# Reading a nanobody interface on ribosomal protein uL29

The nanobody in this run covered a largely helical surface of the large ribosomal subunit protein uL29, where exposed hydrophobic side chains lay among acidic and basic ones.

Target sequence: MSAGTKASELRELGDEELLAKLREAKEELFNLRFQAATGQLENHGRLKAVRKDIARIYTLMRERELGIETVESA

Starting nanobody (VHH): EVQLVESGGRLVRTGGSLRLSCAASGLTFGNYLASWFRQAPGKEREVVADILARMDVKWHADFVKGRFTISRDNAKNTVYLQMNSLKPEDTAVYYCARERLGGPDGEEHWGQGTQVTVSS

This is the structural model for those sequences.
């Protein structure tokens, strides 16, 4: 899970699983940011990878939401 | 500006129930992730539950599954946390947070928190 997740693998997940993946990624990002702030982060590439994973998950969630198009919430 | 106000926290006995509310002002309906967090004295903040408000998709941390349920009422611009079978370990300040999907990282809005105390 931590080595970057392909978009094709994310598409196979149901909505609940995808939200769980988002939560996992956000927790890892929080920890990596803390490590960076305390000078303990050794793997800066991991920070970038996690940010990319979060962006991919957001994009997929937005696509699924727009595909639903069932409720105007304004 | 966007403001989140939590309410409903109070003292209850073990086994009791509470419903927390998180009302938003200044926000319009849109794509957002809403979350409940908690922090007990001397402990790290921990995430309790998430909801994708427009899709009504929910996530709960393992330590609250079966006991807590996140929900929302989009017409009232409010997110809820129903807490059942409360334990002393659930004692904490509970915070709600929201972030717009697709927005910049770190653009989260937080409430001031509501105290939940569970006695023996």
């Amino acid at each position: 899970m931590s080595a970057g997740t392909k978009a094709s693998e994310l598409r196979e997940l149901g909505d609940e699983e995808l939200l769980a993946k988002l939560r996992e990624a956000k927790e890892e990002l929080f920890n990596l940011r803390f490590q960076a702030a305390t000078g303990q982060l050794e793997n800066h590439g991991r920070l970038k990878a996690v940010r990319k994973d979060i962006a991919r998950i957001y994009t997929l969630m937005r696509e699924r939401e727009l595909g639903i198009e069932t409720v105007e919430s304004a | 500006e966007v403001q989140l106000v939590e309410s409903g926290g109070r003292l209850v006995r073990t086994g009791g129930s509470l419903r927390l509310s998180c009302a938003a002002s200044g926000l319009t309906f849109g794509n957002y992730l809403a979350s409940w967090f908690r922090q007990a004295p001397g402990k790290e903040r921990e995430v309790v539950a998430d909801i994708l408000a427009r899709m009504d998709v929910k996530w709960h941390a393992d330590f609250v599954k079966g006991r807590f349920t996140i929900s929302r009422d989009n017409a009232k611009n409010t997110v809820y946390l129903q807490m059942n079978s409360l334990k002393p370990e659930d004692t904490a300040v509970y915070y709600c947070a929201r972030e717009r999907l697709g927005g910049p990282d770190g653009e989260e809005h937080w409430g001031q928190g509501t105290q939940v105390t569970v006695s023996s």

All structures and binding effects described here were computed, and would need testing by experiment. Numbering runs sequentially along each chain and follows no antibody scheme.

At the start, the binder's CDR2 gathered D50, L52, V57 and W59 around target L19. Target R23 formed a salt bridge with binder D50 and a hydrogen bond with binder S35, while target K26 paired with E99 and E108 of CDR3. The footprint also took in target Y58 and E65. Each step mutated the best design so far, called the reference, and was compared with it.

## Step 1: L33D

L33D, in CDR1, ranked worse than the starting design. The leucine had rested against target K26, and with aspartate the binder could not be placed reliably. An acid beside a lysine looks attractive, but this position may have needed a nonpolar partner for the lysine's hydrocarbon stem.

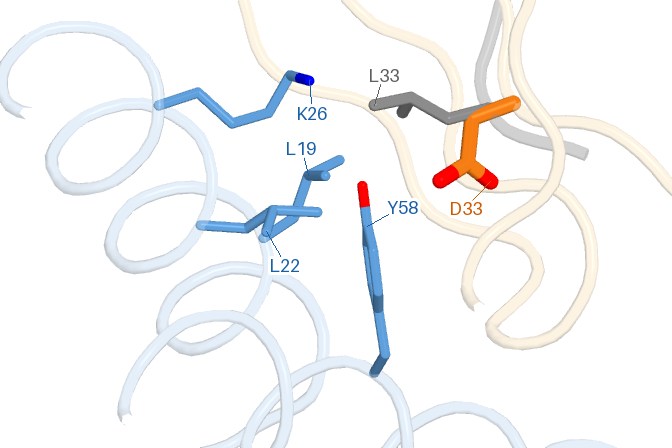
L33D overlaid on the earlier pose, with the old side chain gray, the new one orange, and target L19, L22, K26 and Y58 blue. Here and below, any dashes link polar atoms that lie close in one sampled model; some don't hold up in repeat predictions, and the text doesn't count them.

## Step 2: V57I

V57I, in CDR2, was predicted to diminish binding sharply. Valine had fitted against target D15, E16 and L19, whereas the variant had no dependable pose. Isoleucine is only one carbon larger, which suggests there was little spare room against this helix.

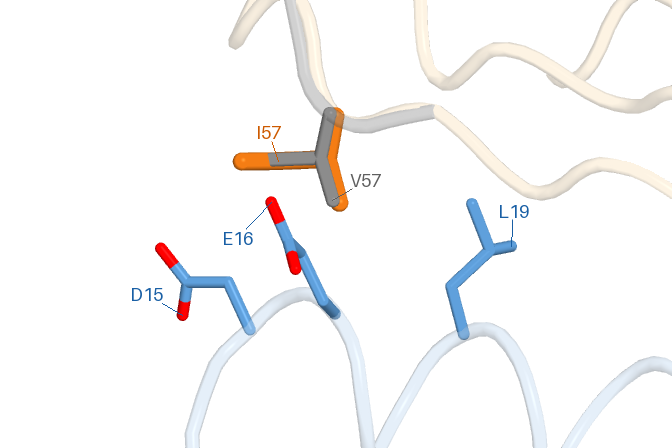
V57I superposed on the earlier pose beside target D15, E16 and L19.

## Step 3: A53V, G103N and P104V

A53V in CDR2, together with G103N and P104V in CDR3, ranked far better and gave a new reference. Binder P104 had made no lasting contact, but valine settled against target R51, I54, A55 and Y58. Binder N103 gained a glancing touch on target Y58, and position 53 had no stable contact before or after.

Valine suits a patch built from aliphatic side chains, an aromatic ring and an arginine stem. That packing was the likeliest source of the gain, although this step did not separate the mutations.

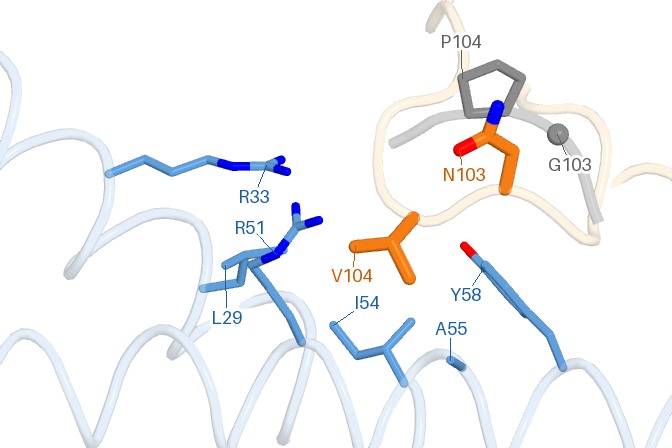
P104V and G103N near target L29, R33, R51, I54, A55 and Y58, with the old binder laid onto the new pose.

## Step 4: G30N, R54A and K58T

With G30N in CDR1 and R54A and K58T in CDR2, the modelled interaction became much weaker. In the reference, binder R54 formed salt bridges with target E65 and E69, binder K58 grazed target E16 and L19, and binder G30 had no steady partner. The variant's placement was uncertain. Losing the arginine's charge was a plausible cause, but the other mutations may have contributed.

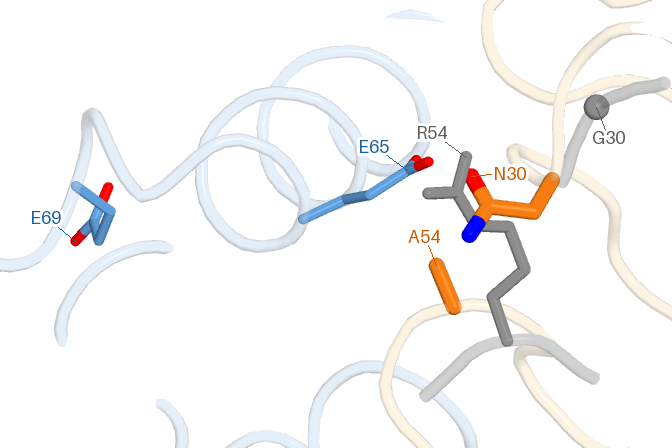
R54A and G30N, shown with target E65 and E69.

## Step 5: N31W

N31W, in CDR1, ranked far worse. Asparagine had lain against target E65, and no convincing complex emerged with tryptophan. The large indole was probably hard to accommodate beside a glutamate that had been next to a small polar amide.

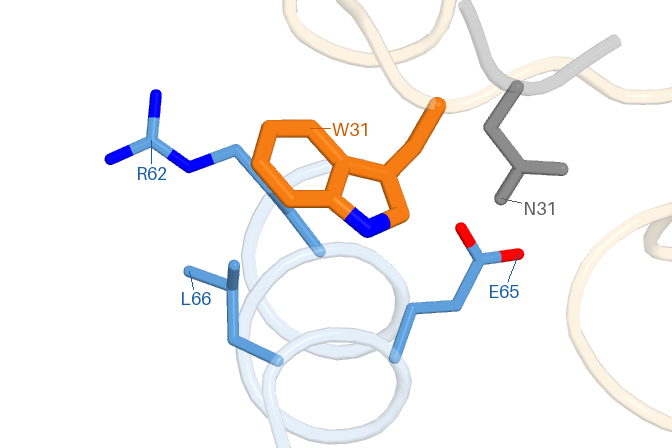
N31W beside target R62, E65 and L66.

## Step 6: D50Y

The CDR2 mutation D50Y made the modelled interaction far weaker. Aspartate had touched target L19 and paired with target R23, while the tyrosine variant lacked a trustworthy pose. Tyrosine removed the negative charge and added bulk in the middle of the interface, and either could have been costly.

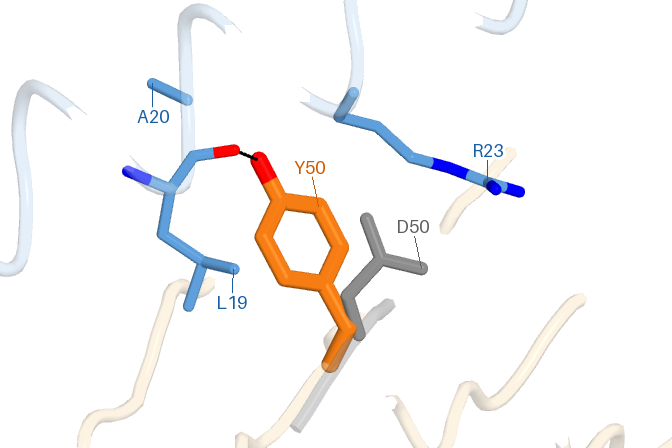
D50Y with target L19, A20 and R23.

## Step 7: N31Y

For N31Y, back in CDR1, the prediction was greatly diminished binding. The asparagine's contact with target E65 gave way to an ill-defined complex, as it had with tryptophan. Together, these results suggested that a large aromatic ring fitted poorly here, even one with a polar tip.

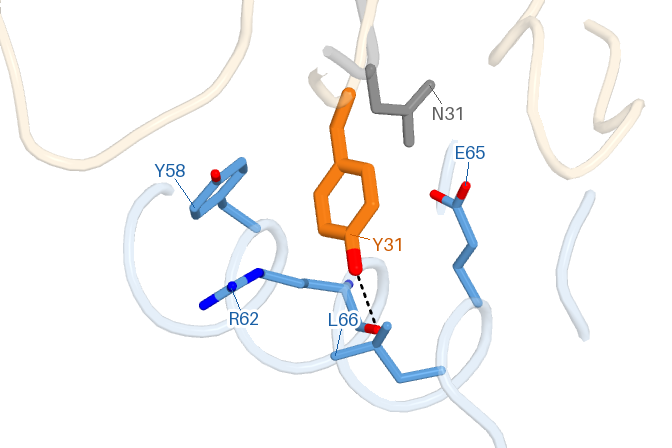
N31Y among target Y58, R62, E65 and L66.

## Step 8: L52T

L52T, in CDR2, ranked better and was carried forward with the step 3 mutations as the reference. Leucine had contacted target L19 and M61, and the shorter threonine kept only L19. The contacts did not explain the gain. A smaller, beta-branched residue may have eased crowding or suited the loop's shape.

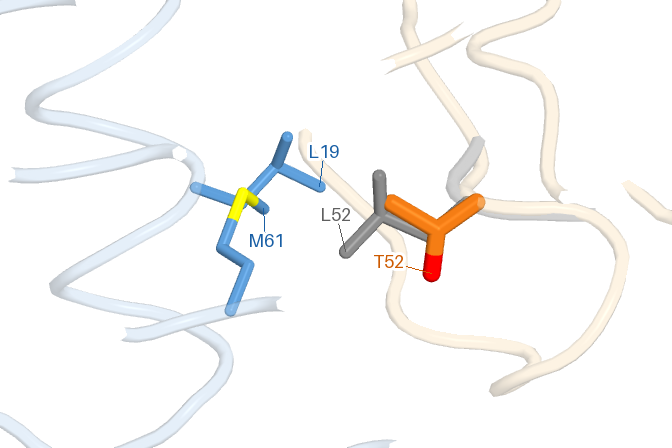
L52T next to target L19 and M61.

## Step 9: F29L, M55R and V104P

Combining F29L in CDR1, M55R in CDR2 and the CDR3 reversion V104P was predicted to diminish binding severely. Binder position 29 made no steady contact either way. Binder M55 had lain against target E65 and I68; arginine instead packed against R64 and E65, hydrogen-bonded to the R64 backbone and formed a salt bridge with D15.

Meanwhile, binder R54 lost its salt bridge to target E65, and proline at 104 kept target I54 and Y58 but gave up R51 and A55. These losses may have outweighed the arginine's new polar contacts, though no single mutation could be blamed.

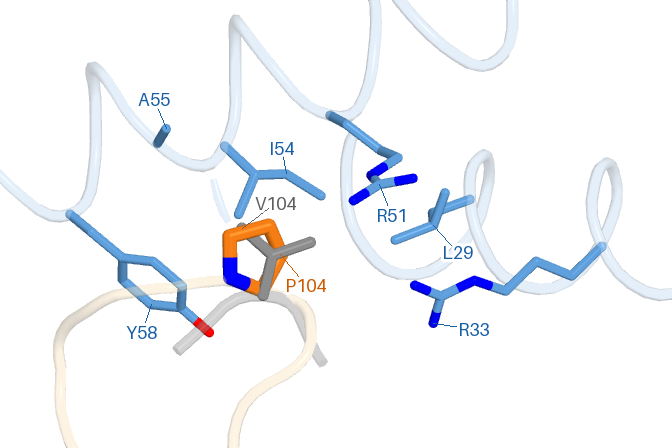
V104P against target L29, R33, R51, I54, A55 and Y58.

## Step 10: V104K

V104K, in CDR3, ranked far worse than the reference. Valine had covered target R51, I54, A55 and Y58, and with lysine no reliable binding mode was found. A long, positive side chain was presumably a poor match for a mostly nonpolar patch bordered by arginine.

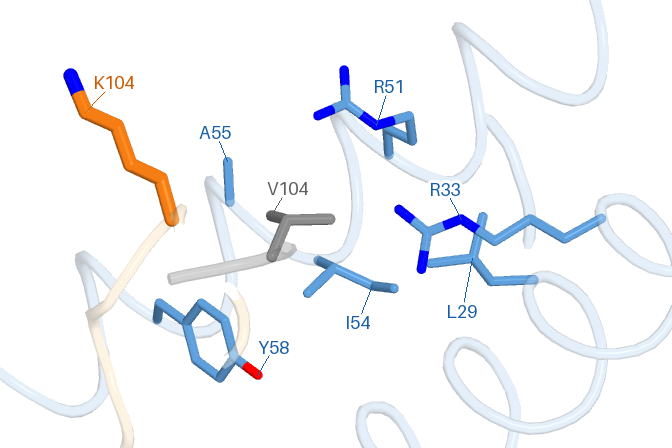
V104K overlaid on the earlier pose near target L29, R33, R51, I54, A55 and Y58.

## Step 11: D50L

After D50L in CDR2, the modelled interaction was much weaker. Leucine still reached target L19 and lay against R23, but could not form the aspartate's salt bridge. Binder L33 shifted from target K26 to L19, and binder F37 and E99 gained packing on target R23 and K26, respectively. Target E65 lost its contact with binder N31 and its salt bridge with binder R54.

The added packing did not compensate. Taken with D50Y, this pointed to a need for negative charge opposite target R23.

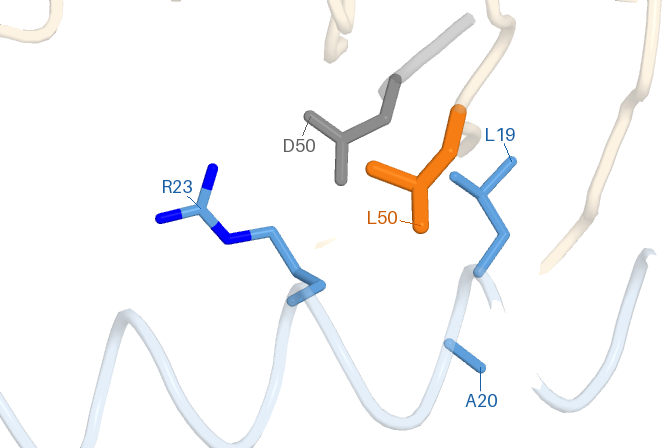
D50L facing target L19, A20 and R23.

## Step 12: D105Y

D105Y, in CDR3, ranked worse. Aspartate had formed salt bridges with target R33 and R51, whereas tyrosine only leaned on R51. The backbones of binder N103 and V104 gained hydrogen bonds to target K26 and R51, respectively, and binder E99 gained packing on K26.

However, E99 lost its hydrogen bond to target Y58, V104 left target A55, and binder N31 left target E65. The rearrangement apparently did not repay the loss of charge pairing.

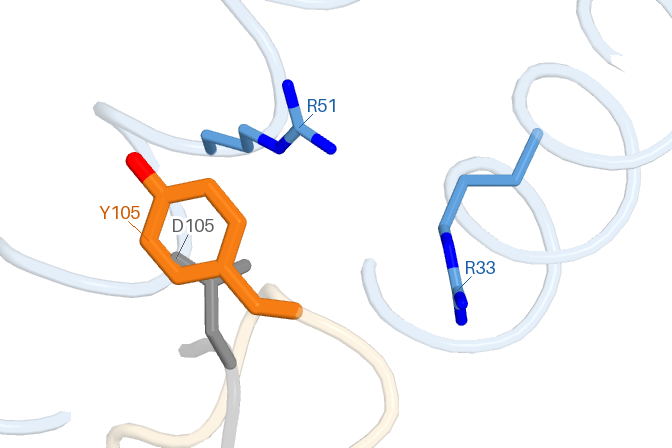
D105Y with target R33 and R51.

## Step 13: N31Y, V57N and G102V

N31Y, V57N and G102V, one in each CDR, together ranked far worse. Binder N31 had met target E65, binder V57 had covered target D15, E16 and L19, and binder G102 had brushed target Y58. The new complex was too uncertain to interpret. N31Y had already been very damaging alone, so little could be concluded about the others.

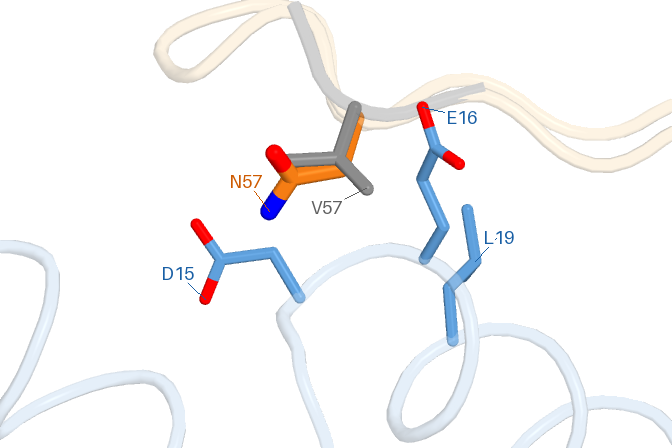
V57N laid onto the earlier pose beside target D15, E16 and L19.

## Step 14: L33D, V57R and G102W

L33D in CDR1, V57R in CDR2 and G102W in CDR3 greatly weakened the modelled interaction. Charges replaced the nonpolar side chains that had faced target K26 and the surface around target L19, and a bulky ring replaced the glycine near target Y58. No credible pose resulted. This agreed with the earlier sensitivity of binder positions 33 and 57, without isolating either.

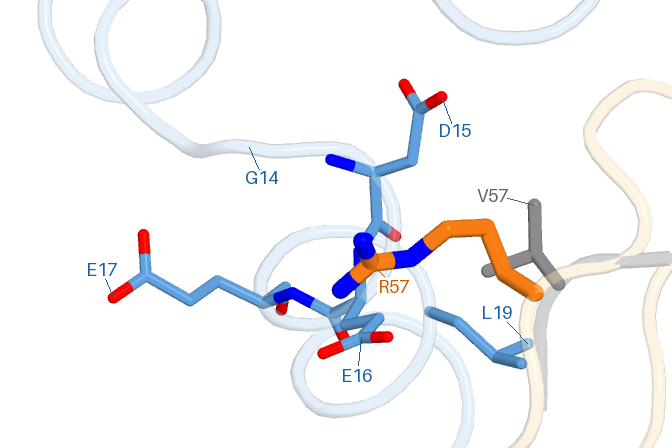
V57R superposed on the earlier pose with target G14, D15, E16, E17 and L19.

## Step 15: D105Q

D105Q, in CDR3, was predicted to diminish binding markedly. The aspartate's salt bridges with target R33 and R51 were replaced by a faint contact with R33. Glutamine is polar but neutral, so its result, like that of tyrosine, suggested that the charge mattered. Tyrosine's packing on R51 may have been one reason it lost less.

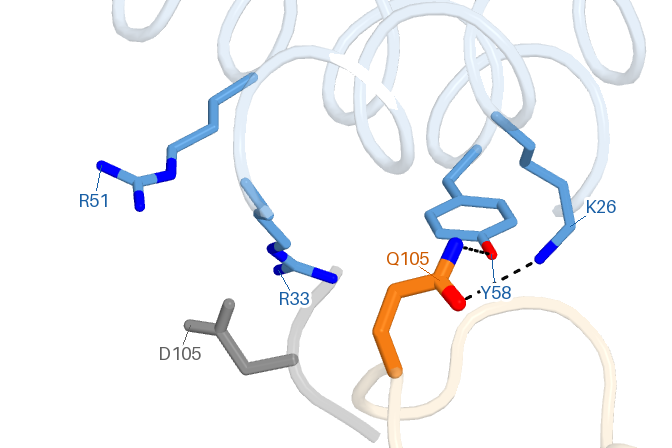
D105Q near target K26, R33, R51 and Y58.

## Step 16: R54P, K58Q and D105N

The variant carrying R54P and K58Q in CDR2 and D105N in CDR3 ranked far worse. It could not be positioned with confidence. The mutations removed the charges that had paired binder R54 with target E65 and binder D105 with target R33 and R51, along with the lysine skimming target E16 and L19. Lost salt bridges were a reasonable explanation, and proline may also have distorted CDR2.

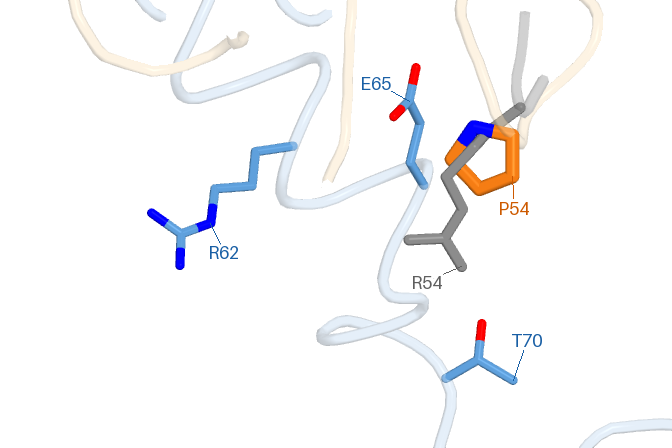
R54P alongside target R62, E65 and T70.

## Step 17: K58Y

With K58Y alone in the binder's CDR2, the modelled interaction got far weaker. The lysine had only grazed target E16 and L19, yet the tyrosine variant had no well-defined pose. Such light contact did not account for so large an effect, which may have arisen within the nanobody itself.

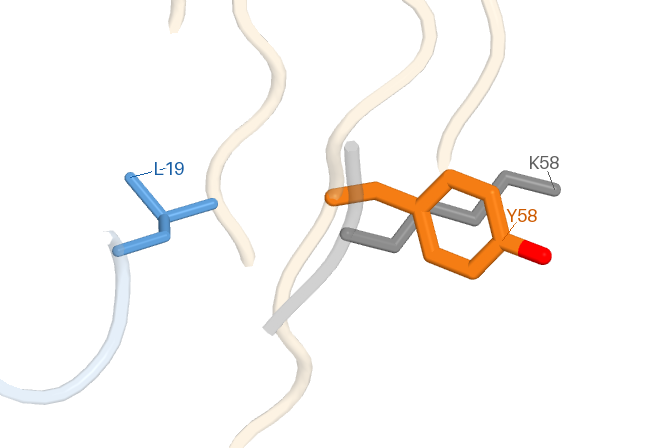
Binder mutation K58Y beside target L19.

## Step 18: V57I, L101I and N103P

V57I in CDR2, now joined by L101I and N103P in CDR3, ranked far worse. Binder V57 had sat on target D15, E16 and L19, while binder L101 pressed on target Y58 and N103 just reached it. The variant's contacts could not be assigned reliably. Given step 2, V57I may have been enough to cause the drop.

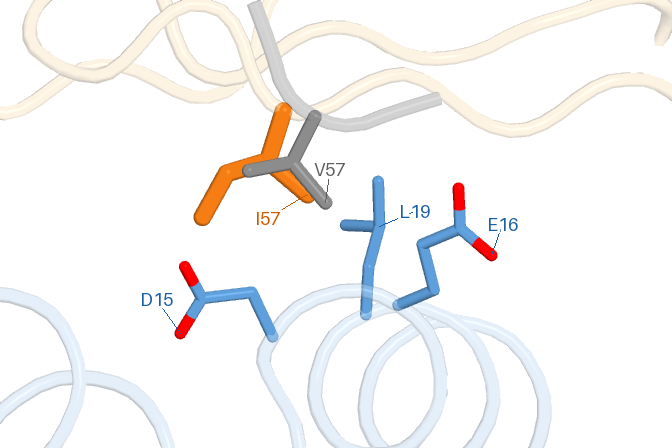
V57I with target D15, E16 and L19.

## Step 19: S35Y, E99D and N103S

S35Y in CDR1, with E99D and N103S in CDR3, was expected to diminish binding greatly. Binder S35 had hydrogen-bonded to target R23. Binder E99 had paired with target K26 and hydrogen-bonded to target Y58, which binder N103 touched lightly. The variant gave no secure placement. Tyrosine may have crowded the arginine, and the shorter aspartate may have fallen short of its partners, but neither was tested alone.

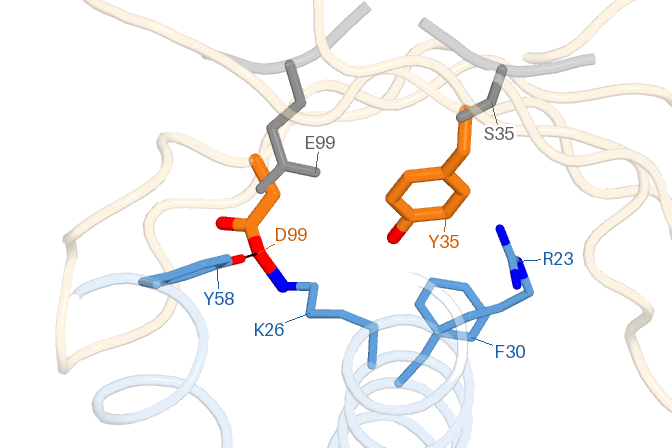
E99D and S35Y with target R23, K26, F30 and Y58.

## The final design

The best design was the reference from step 8, carrying L52T, A53V, G103N and P104V. It ranked far better than the start, and its interface was predicted with moderate confidence.

Final sequence: EVQLVESGGRLVRTGGSLRLSCAASGLTFGNYLASWFRQAPGKEREVVADITVRMDVKWHADFVKGRFTISRDNAKNTVYLQMNSLKPEDTAVYYCARERLGNVDGEEHWGQGTQVTVSS

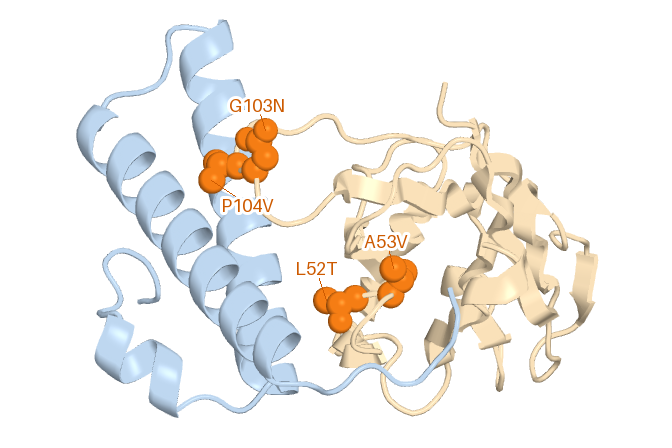
The whole final complex, with the target pale blue, the binder pale orange, and side chains that differ from the start as orange spheres.

## What this target wants from a binder

The predictions favored acids opposite the target's basic residues. The clearest cases were binder D50 against target R23 and binder D105 against target R33 and R51, where every neutral replacement ranked lower. Binder E99 with target K26 and binder R54 with target E65 extended the charge pairing, and binder S35 hydrogen-bonded to R23, although these positions were mutated only in combinations.

Between the charges, the predictions favored closely fitting nonpolar side chains: valine at binder 104 on the patch around target I54, A55 and Y58, valine at 57 beside target L19, and leucine at 33 along target K26. At binder 52, threonine was preferred to leucine. Binder V47 and W59 also packed around target R23 but were never varied.

The changes to avoid, by these predictions, were neutralizing binder D50 or D105, putting aspartate at 33 or lysine at 104, enlarging V57 even slightly, and introducing large aromatic rings at binder 31, 50 or 58. Extra contacts elsewhere did not rescue the variants that gave up an established salt bridge.